Researcher: How can a small helical protein grip a surface that mixes hydrophobic side chains, charges and exposed backbone? That is the problem posed by this site on the IS110 family transposase from Rubinisphaera sp. JC750.

Target sequence: MSFYFGIDVSKRTLHLANPKAFLKEFENSPSGRQKLTQHLKKLKPQLVVLEASGGYERSISEALQEAGLPVHVAQPSSVRYFARSLKVLAKTDRIDAQVIARFAAATNPAPSEKTPENVKKLRALCDRREQIVGDRVRESNRLEACSAPDIAADLRDSIARLKQVEKDLDKRIASLREADAELSQKASKLLAQIGVGEKTTNILLAHLPELGRLQRGPIAALAGLAPHPRESGNWVGKRRI

Starting binder: MEEEEFEDLDFEEKEELAAKLLKDAIKSFKEVEQGKEENIEEAFKTLEERLEMMKKLVGEDNVYTRVFSKLLRVNKYS

Predicted complex (target, then binder):
């Protein structure tokens, strides 16, 4: 009996394993993530590890954390190094899930922190704003191609309404930031110390927990990186700014 | 950067390079927002090329690529 589990995450599928065997496959969809979450709750895991997978792991890791389960999101390099030590020759989603479960049992890393609720709200607002901008760009393209004056007027009205929605979303984002002390402090640091604008600040704050998992200290890492090339060996033939 | 150079990098090296590309892009977006960029069209063309490089480096679904893409769109279409 094992209390350690690994999940291999892809765009469409989730593969669950313990250190001894592949257990079950689920869809990476709202219903599949719910089924996986309920399945794991019954198993009473000591730790569930996922490998960071370009953001596809975010929804399932959050769902598991909201269910009260101990979740660690591992760096792919750590899992790859561990896999080499096991001399795993075959590479399938089921084997990868088992390797992740073995990694969990062997290293027992600390559970990852939950994403703060207001960061989740900020991300939702930023995502919605992106959708509205996309709609506005599509209407602008239609206006550019339009030769009918009455339809062009309709398109201009539509674009104006979309711009107003963008402004309303910006006000809601600002209010959310002001109401949250940690977001306010991080926003001030980005705006004042790094000197980026409001829109860039909002996007960075919305994704800061994920960026932090890939960097030493999310804001400090961005602020601490030199503005000159560090990758002279990695930028073969490119040493200019 | 040539595609062959990406084949020599391990995953950690690729992520470090992606982080640097994002940091450099943030600096460029700052300069555009502050009105310090004299050739905005060329700056965005360069940023789009850097985004394509990042996609090859760490994939379209990596957080650095997704954030870079979001920043590019918000600064281009503000």

Modeller: All structures and binding outcomes here are predictions, with no measured affinities behind them. The binder engages mainly through its second and fourth helices. Substituted residues are always the binder's, and the partners they touch are the target's.

Researcher: The first mutant has A to N at position 19, N to Q at position 75 and S to Y at position 78. A19 has no steady partner, N75 grazes T200 and terminal S78 rests on K199. Is it a predicted improvement or regression?

Modeller: A large regression. No reliable binding arrangement emerges, so contacts cannot explain it.

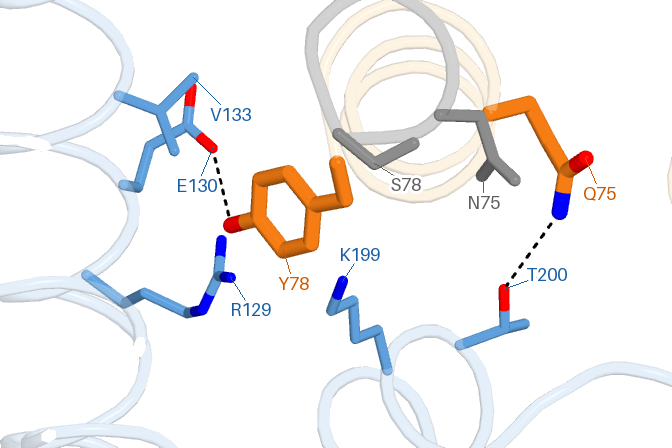
S to Y at position 78 and N to Q at position 75 near target K199 and T200, with old side chains gray, new ones orange and target residues blue. These views use one predicted model apiece and draw its polar contacts as dashes; only those that persist from model to model count as bonds in the text.

Researcher: Take A to G at position 19, S to V at position 28 and D to N at position 61. Only loop residue D61 has a steady contact, hydrogen-bonding to target Y56. Does the modelled hold change?

Modeller: Yes, it holds better and becomes the incumbent. The binder shifts, G19 brushes I219 and N61 brushes G54, while V28 has no partner. These faint contacts don't explain the gain.

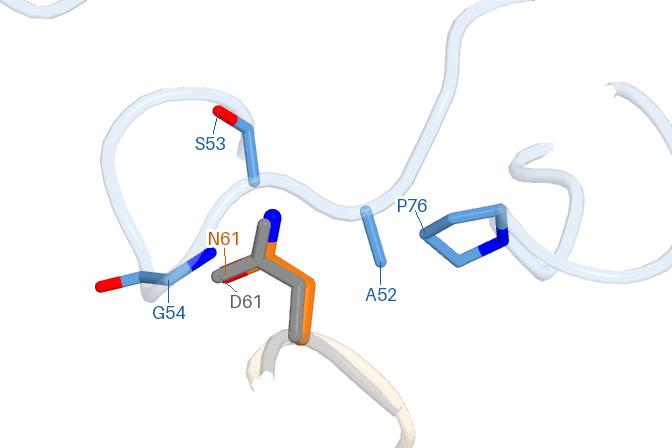
D to N at position 61 near target S53 and G54, with the old binder overlaid on the new pose.

Researcher: Classify the predicted effect of E to W at position 12, K to L at position 20 and L to H at position 71. E12 now lacks a partner, K20 grazes P218, and L71 lies against T200 and I203.

Modeller: Strongly detrimental, with no dependable docking. Polar histidine may suit that hydrophobic contact poorly, but it isn't tested alone.

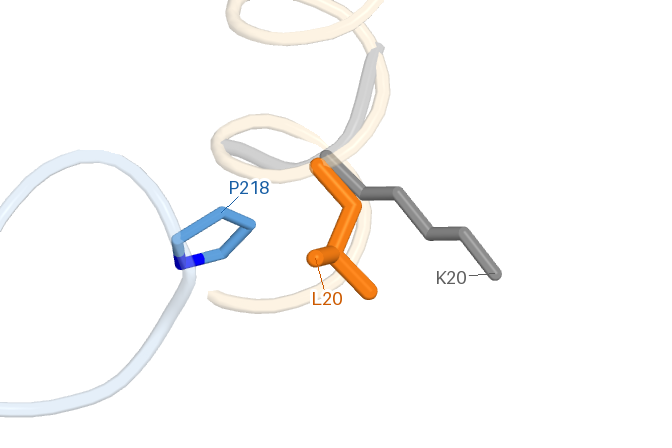
K to L at position 20 near target P218, overlaid on the earlier design's pose.

Researcher: Any predicted penalty from K to N at position 20, F to R at position 29 and N to D at position 75? K20 and N75 skim P218 and T200; F29 has no partner.

Modeller: Yes, a large one. N20 meets P218, R29 grazes T200 and D75 loses contact. Replacing phenylalanine might disturb the binder's own core.

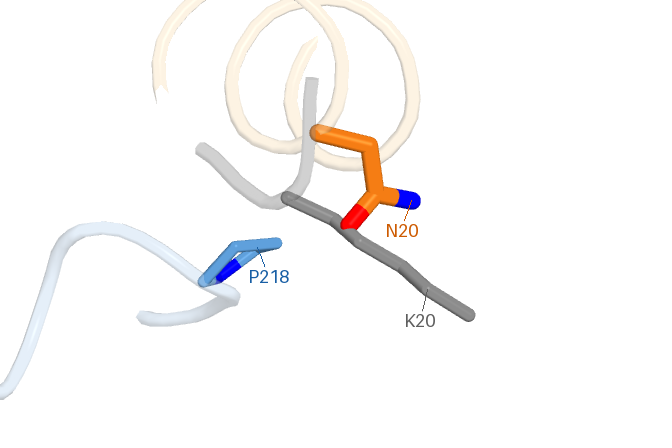
K to N at position 20 beside target P218.

Researcher: Consider K to L at position 20, L to Y at position 22 and R to Q at position 73. K20 grazes P218, L22 contacts I219 and R73 salt-bridges E130. Expected improvement or regression?

Modeller: A large regression. L20 loses contact, Y22 leaves I219 to skim L204 and L211, and Q73 trades the salt bridge for a hydrogen bond to E130's backbone. The lost hydrophobic fit at I219 may matter.

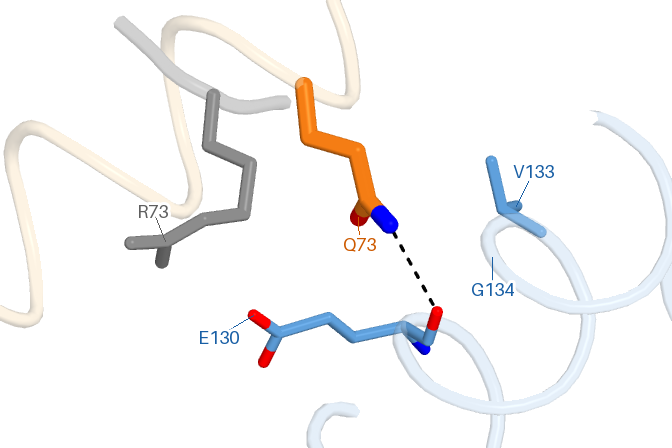
R to Q at position 73 near target E130 and V133.

Researcher: V to K at position 63 replaces a fourth-helix valine touching E210, L211 and L214. Does the modelled hold differ?

Modeller: Yes, it holds better, giving a new incumbent. In a shifted pose, K63 salt-bridges E210 and makes a backbone hydrogen bond with target Q75, while binder R66 switches from E210 to E57. Lysine's reach and charge probably suit this acidic spot.

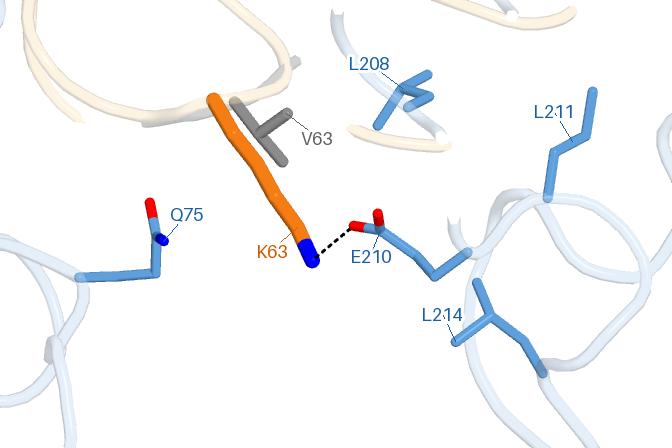
V to K at position 63 near target Q75 and E210.

Researcher: Classify the predicted effect of E to G at position 5, L to Y at position 9 and L to K at position 22. Only L22 has a steady partner, I219.

Modeller: Strongly detrimental. G5 and Y9 make no lasting contact, K22 merely brushes L208, and binder I26 loses L204 as the pose moves. Charge is plausibly unwelcome on this hydrophobic patch.

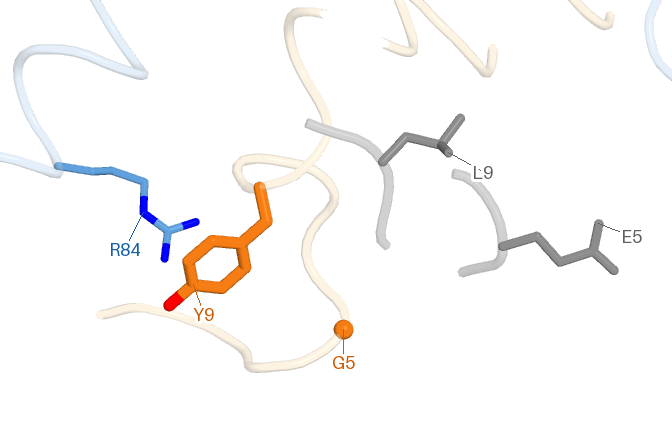
L to Y at position 9 and E to G at position 5 with target R84, the old binder overlaid on the new pose.

Researcher: Any predicted penalty from F to L at position 11, N to H at position 62 and V to A at position 74? F11 covers target S77, S78 and Y81, N62 hydrogen-bonds to Q75, and V74 contacts K199 and I203.

Modeller: None; it's a bonus, and the new incumbent. L11 keeps S77 and S78, H62 leans on Q75, and A74 only skims its partners. Binder E33 trades a hydrogen bond to G197's backbone for bonds to those of E198 and K199. Smaller side chains may allow this reseating, though no substitution can take individual credit.

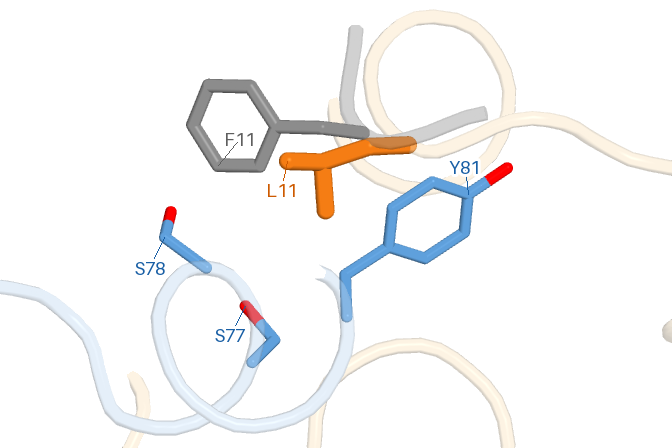
F to L at position 11 beside target S77, S78 and Y81.

Researcher: Take K to M at position 30, R to Y at position 66 and A to H at position 74. K30 hydrogen-bonds to I194's backbone, R66 touches G54 near like-charged R58, and A74 skims K199 and I203. Predicted improvement or regression?

Modeller: A large regression. Y66 meets R58 and H207, and H74 presses on K199 and I203, but M30 loses the hydrogen bond and binder K70 leaves I203. Those losses may outweigh any relief from repulsion.

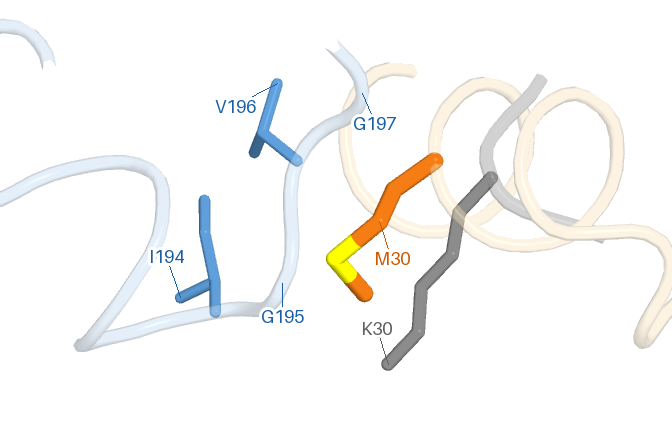
K to M at position 30 beside target I194 to G197.

Researcher: Consider N to Y at position 61, H to S at position 62 and K to L at position 63. N61 touches P76, H62 touches Q75, and K63 engages Q75 and E210. Does the modelled hold change?

Modeller: Yes, it loses much of its hold. Y61 moves to S53 and G54, and S62 makes only glancing contact. L63 keeps the backbone bond and meets L208 but cannot form the salt bridge, a likely cost.

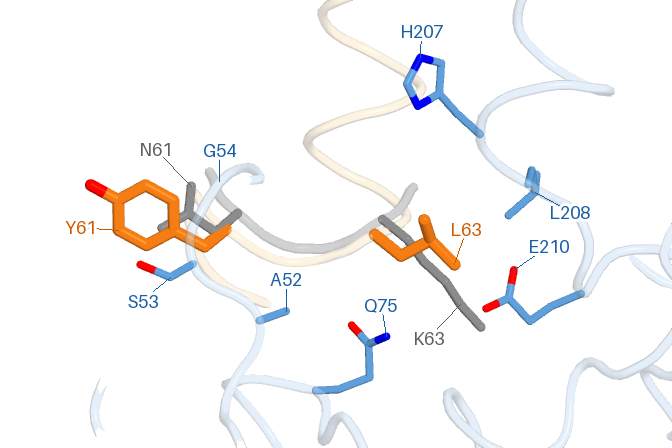
K to L at position 63 and N to Y at position 61 near target G54, Q75 and E210.

Researcher: Classify the predicted effect of K to W at position 20, E to Q at position 33 and K to N at position 63. K20 touches P218, E33 hydrogen-bonds along E198 to T200, and K63 pairs with E210.

Modeller: Strongly detrimental. W20 grazes A226 and P227, while Q33 and N63 bond instead to the backbones of G197 and H207. The salt bridge goes, and glutamine probably suits the backbone NH groups at this helix start less well than a carboxylate.

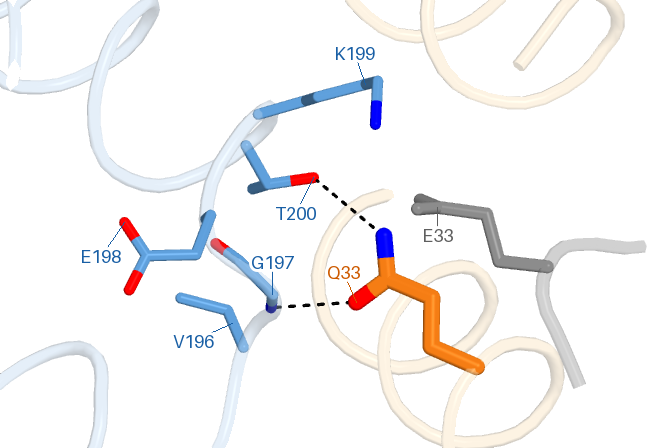
E to Q at position 33 beside target G197 to T200.

Researcher: Any predicted penalty from H to N at position 62, K to I at position 63 and V to I at position 67? The originals contact Q75, E210 and H207, respectively.

Modeller: Yes, a large one. N62 loses contact and I67 adds L211. I63 touches H207 and E210 without a charge to offer, again suggesting that the salt bridge matters.

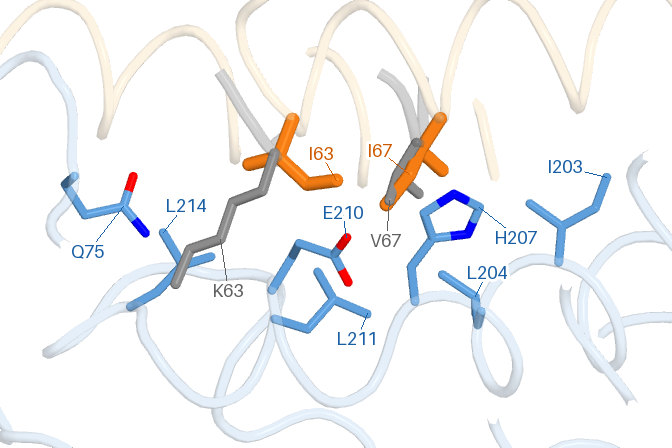
V to I at position 67 and K to I at position 63 near target H207, E210 and L211.

Researcher: K to A at position 23 shortens a second-helix residue lying against P218 and L222. Expected improvement or regression?

Modeller: Neither; it performs on par, so the incumbent stays. A23 keeps only P218, suggesting that lysine's reach to L222 adds little.

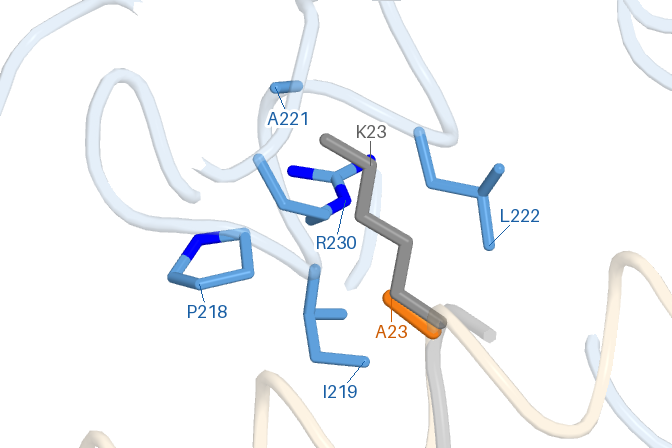
K to A at position 23 near target P218 and L222.

Researcher: K to R at position 30 alters the residue bonded to I194's backbone and resting on G195 and V196. Does the modelled hold differ?

Modeller: Not really, and K30 stays. Arginine keeps those contacts and adds L225's backbone, while binder E33 trades E198 and K199 for G197. Either long, positive donor seems to serve.

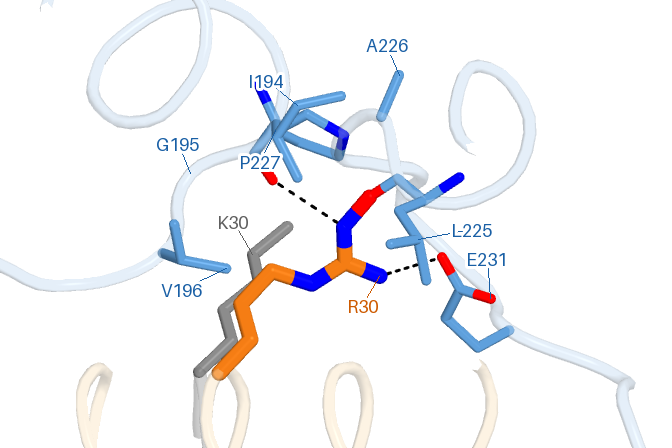
K to R at position 30 near target I194 and L225.

Researcher: Classify the predicted effect of H at that same loop contact: K to H at position 30.

Modeller: Detrimental. H30 bonds to G195's backbone instead, the pose shifts, and binder E33 loses T200's backbone. Histidine probably lacks the reach and steady charge.

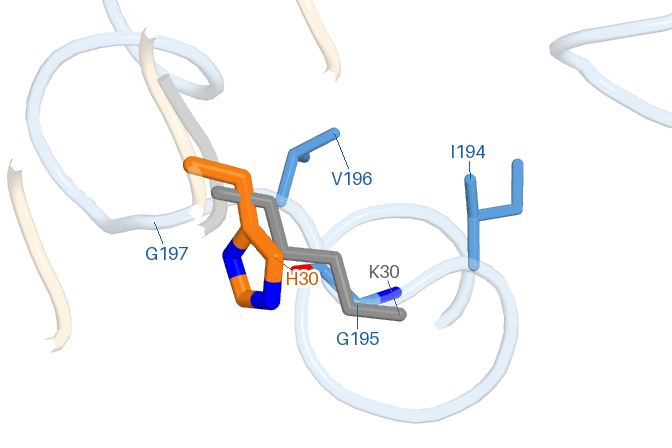
K to H at position 30 beside target I194 and G195.

Researcher: Any predicted penalty from I to H at position 26? This second-helix isoleucine nestles against L204 and L222.

Modeller: Yes, a large one. H26 exchanges L204 for V196, and the shifted binder loses hydrogen bonds from E33 to T200 and Q34 to G195. A polar ring likely fits poorly between leucines.

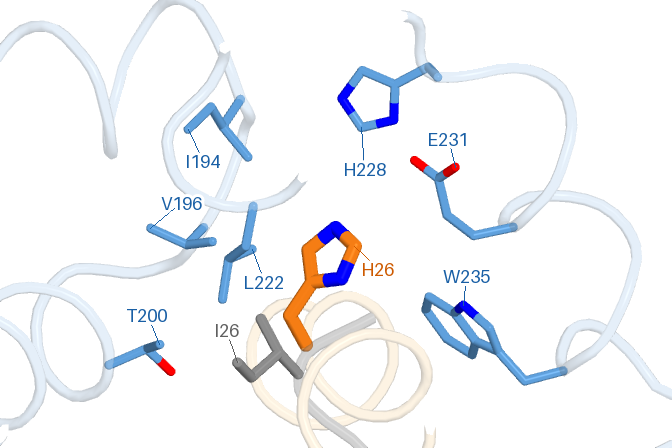
I to H at position 26 near target V196 and L222.

Researcher: R to N at position 73 replaces the fourth-helix arginine paired with E130. Predicted improvement or regression?

Modeller: Neither, so R73 stays. N73 only skims E130 and V133. This salt bridge seems dispensable, perhaps because binder K70 also pairs with E130. The earlier glutamine mutant may therefore have suffered from its other substitutions.

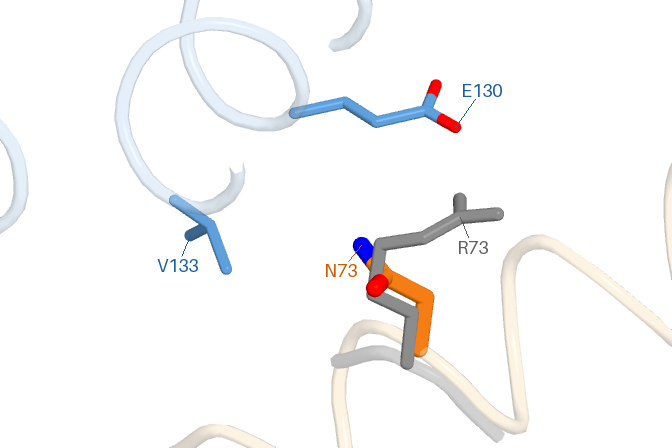
R to N at position 73 near target E130 and V133.

Researcher: Which design comes out best?

Modeller: The one carrying L11, G19, V28, N61, H62, K63 and A74. It is predicted to bind far better than the start, with a confidently modelled interface.

Final binder: MEEEEFEDLDLEEKEELAGKLLKDAIKVFKEVEQGKEENIEEAFKTLEERLEMMKKLVGENHKYTRVFSKLLRANKYS

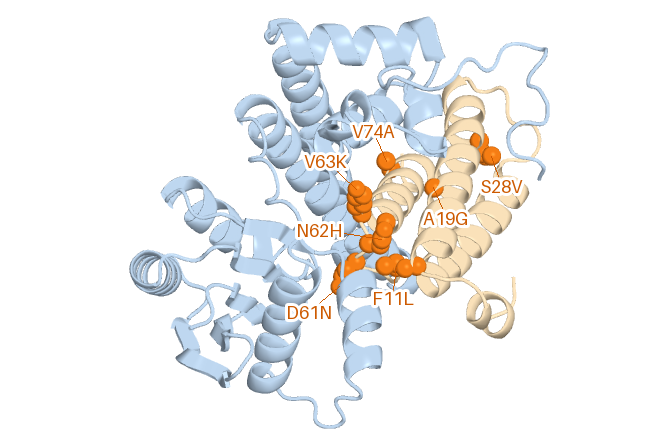
The final complex, with the target pale blue, the binder pale orange and side chains differing from the start as orange spheres.

Researcher: What does this target want from a binder?

Modeller: The predictions favor lysine at binder position 63 for target E210, lysine or arginine at 30 for I194's backbone, and aliphatic isoleucine at 26 against L204 and L222. Evidence from combined substitutions also supports glutamate at 33 for E198 to T200, leucine at 22 for I219, and leucine at 71 for T200 and I203. Binder K70 bridges D127 and E130, but is never varied. Position 23 tolerates alanine, and 73 asparagine. The predictions argue against histidine at 26 or 30 and, less directly, against neutralizing 33 or 63 or putting polar groups on the hydrophobic contacts.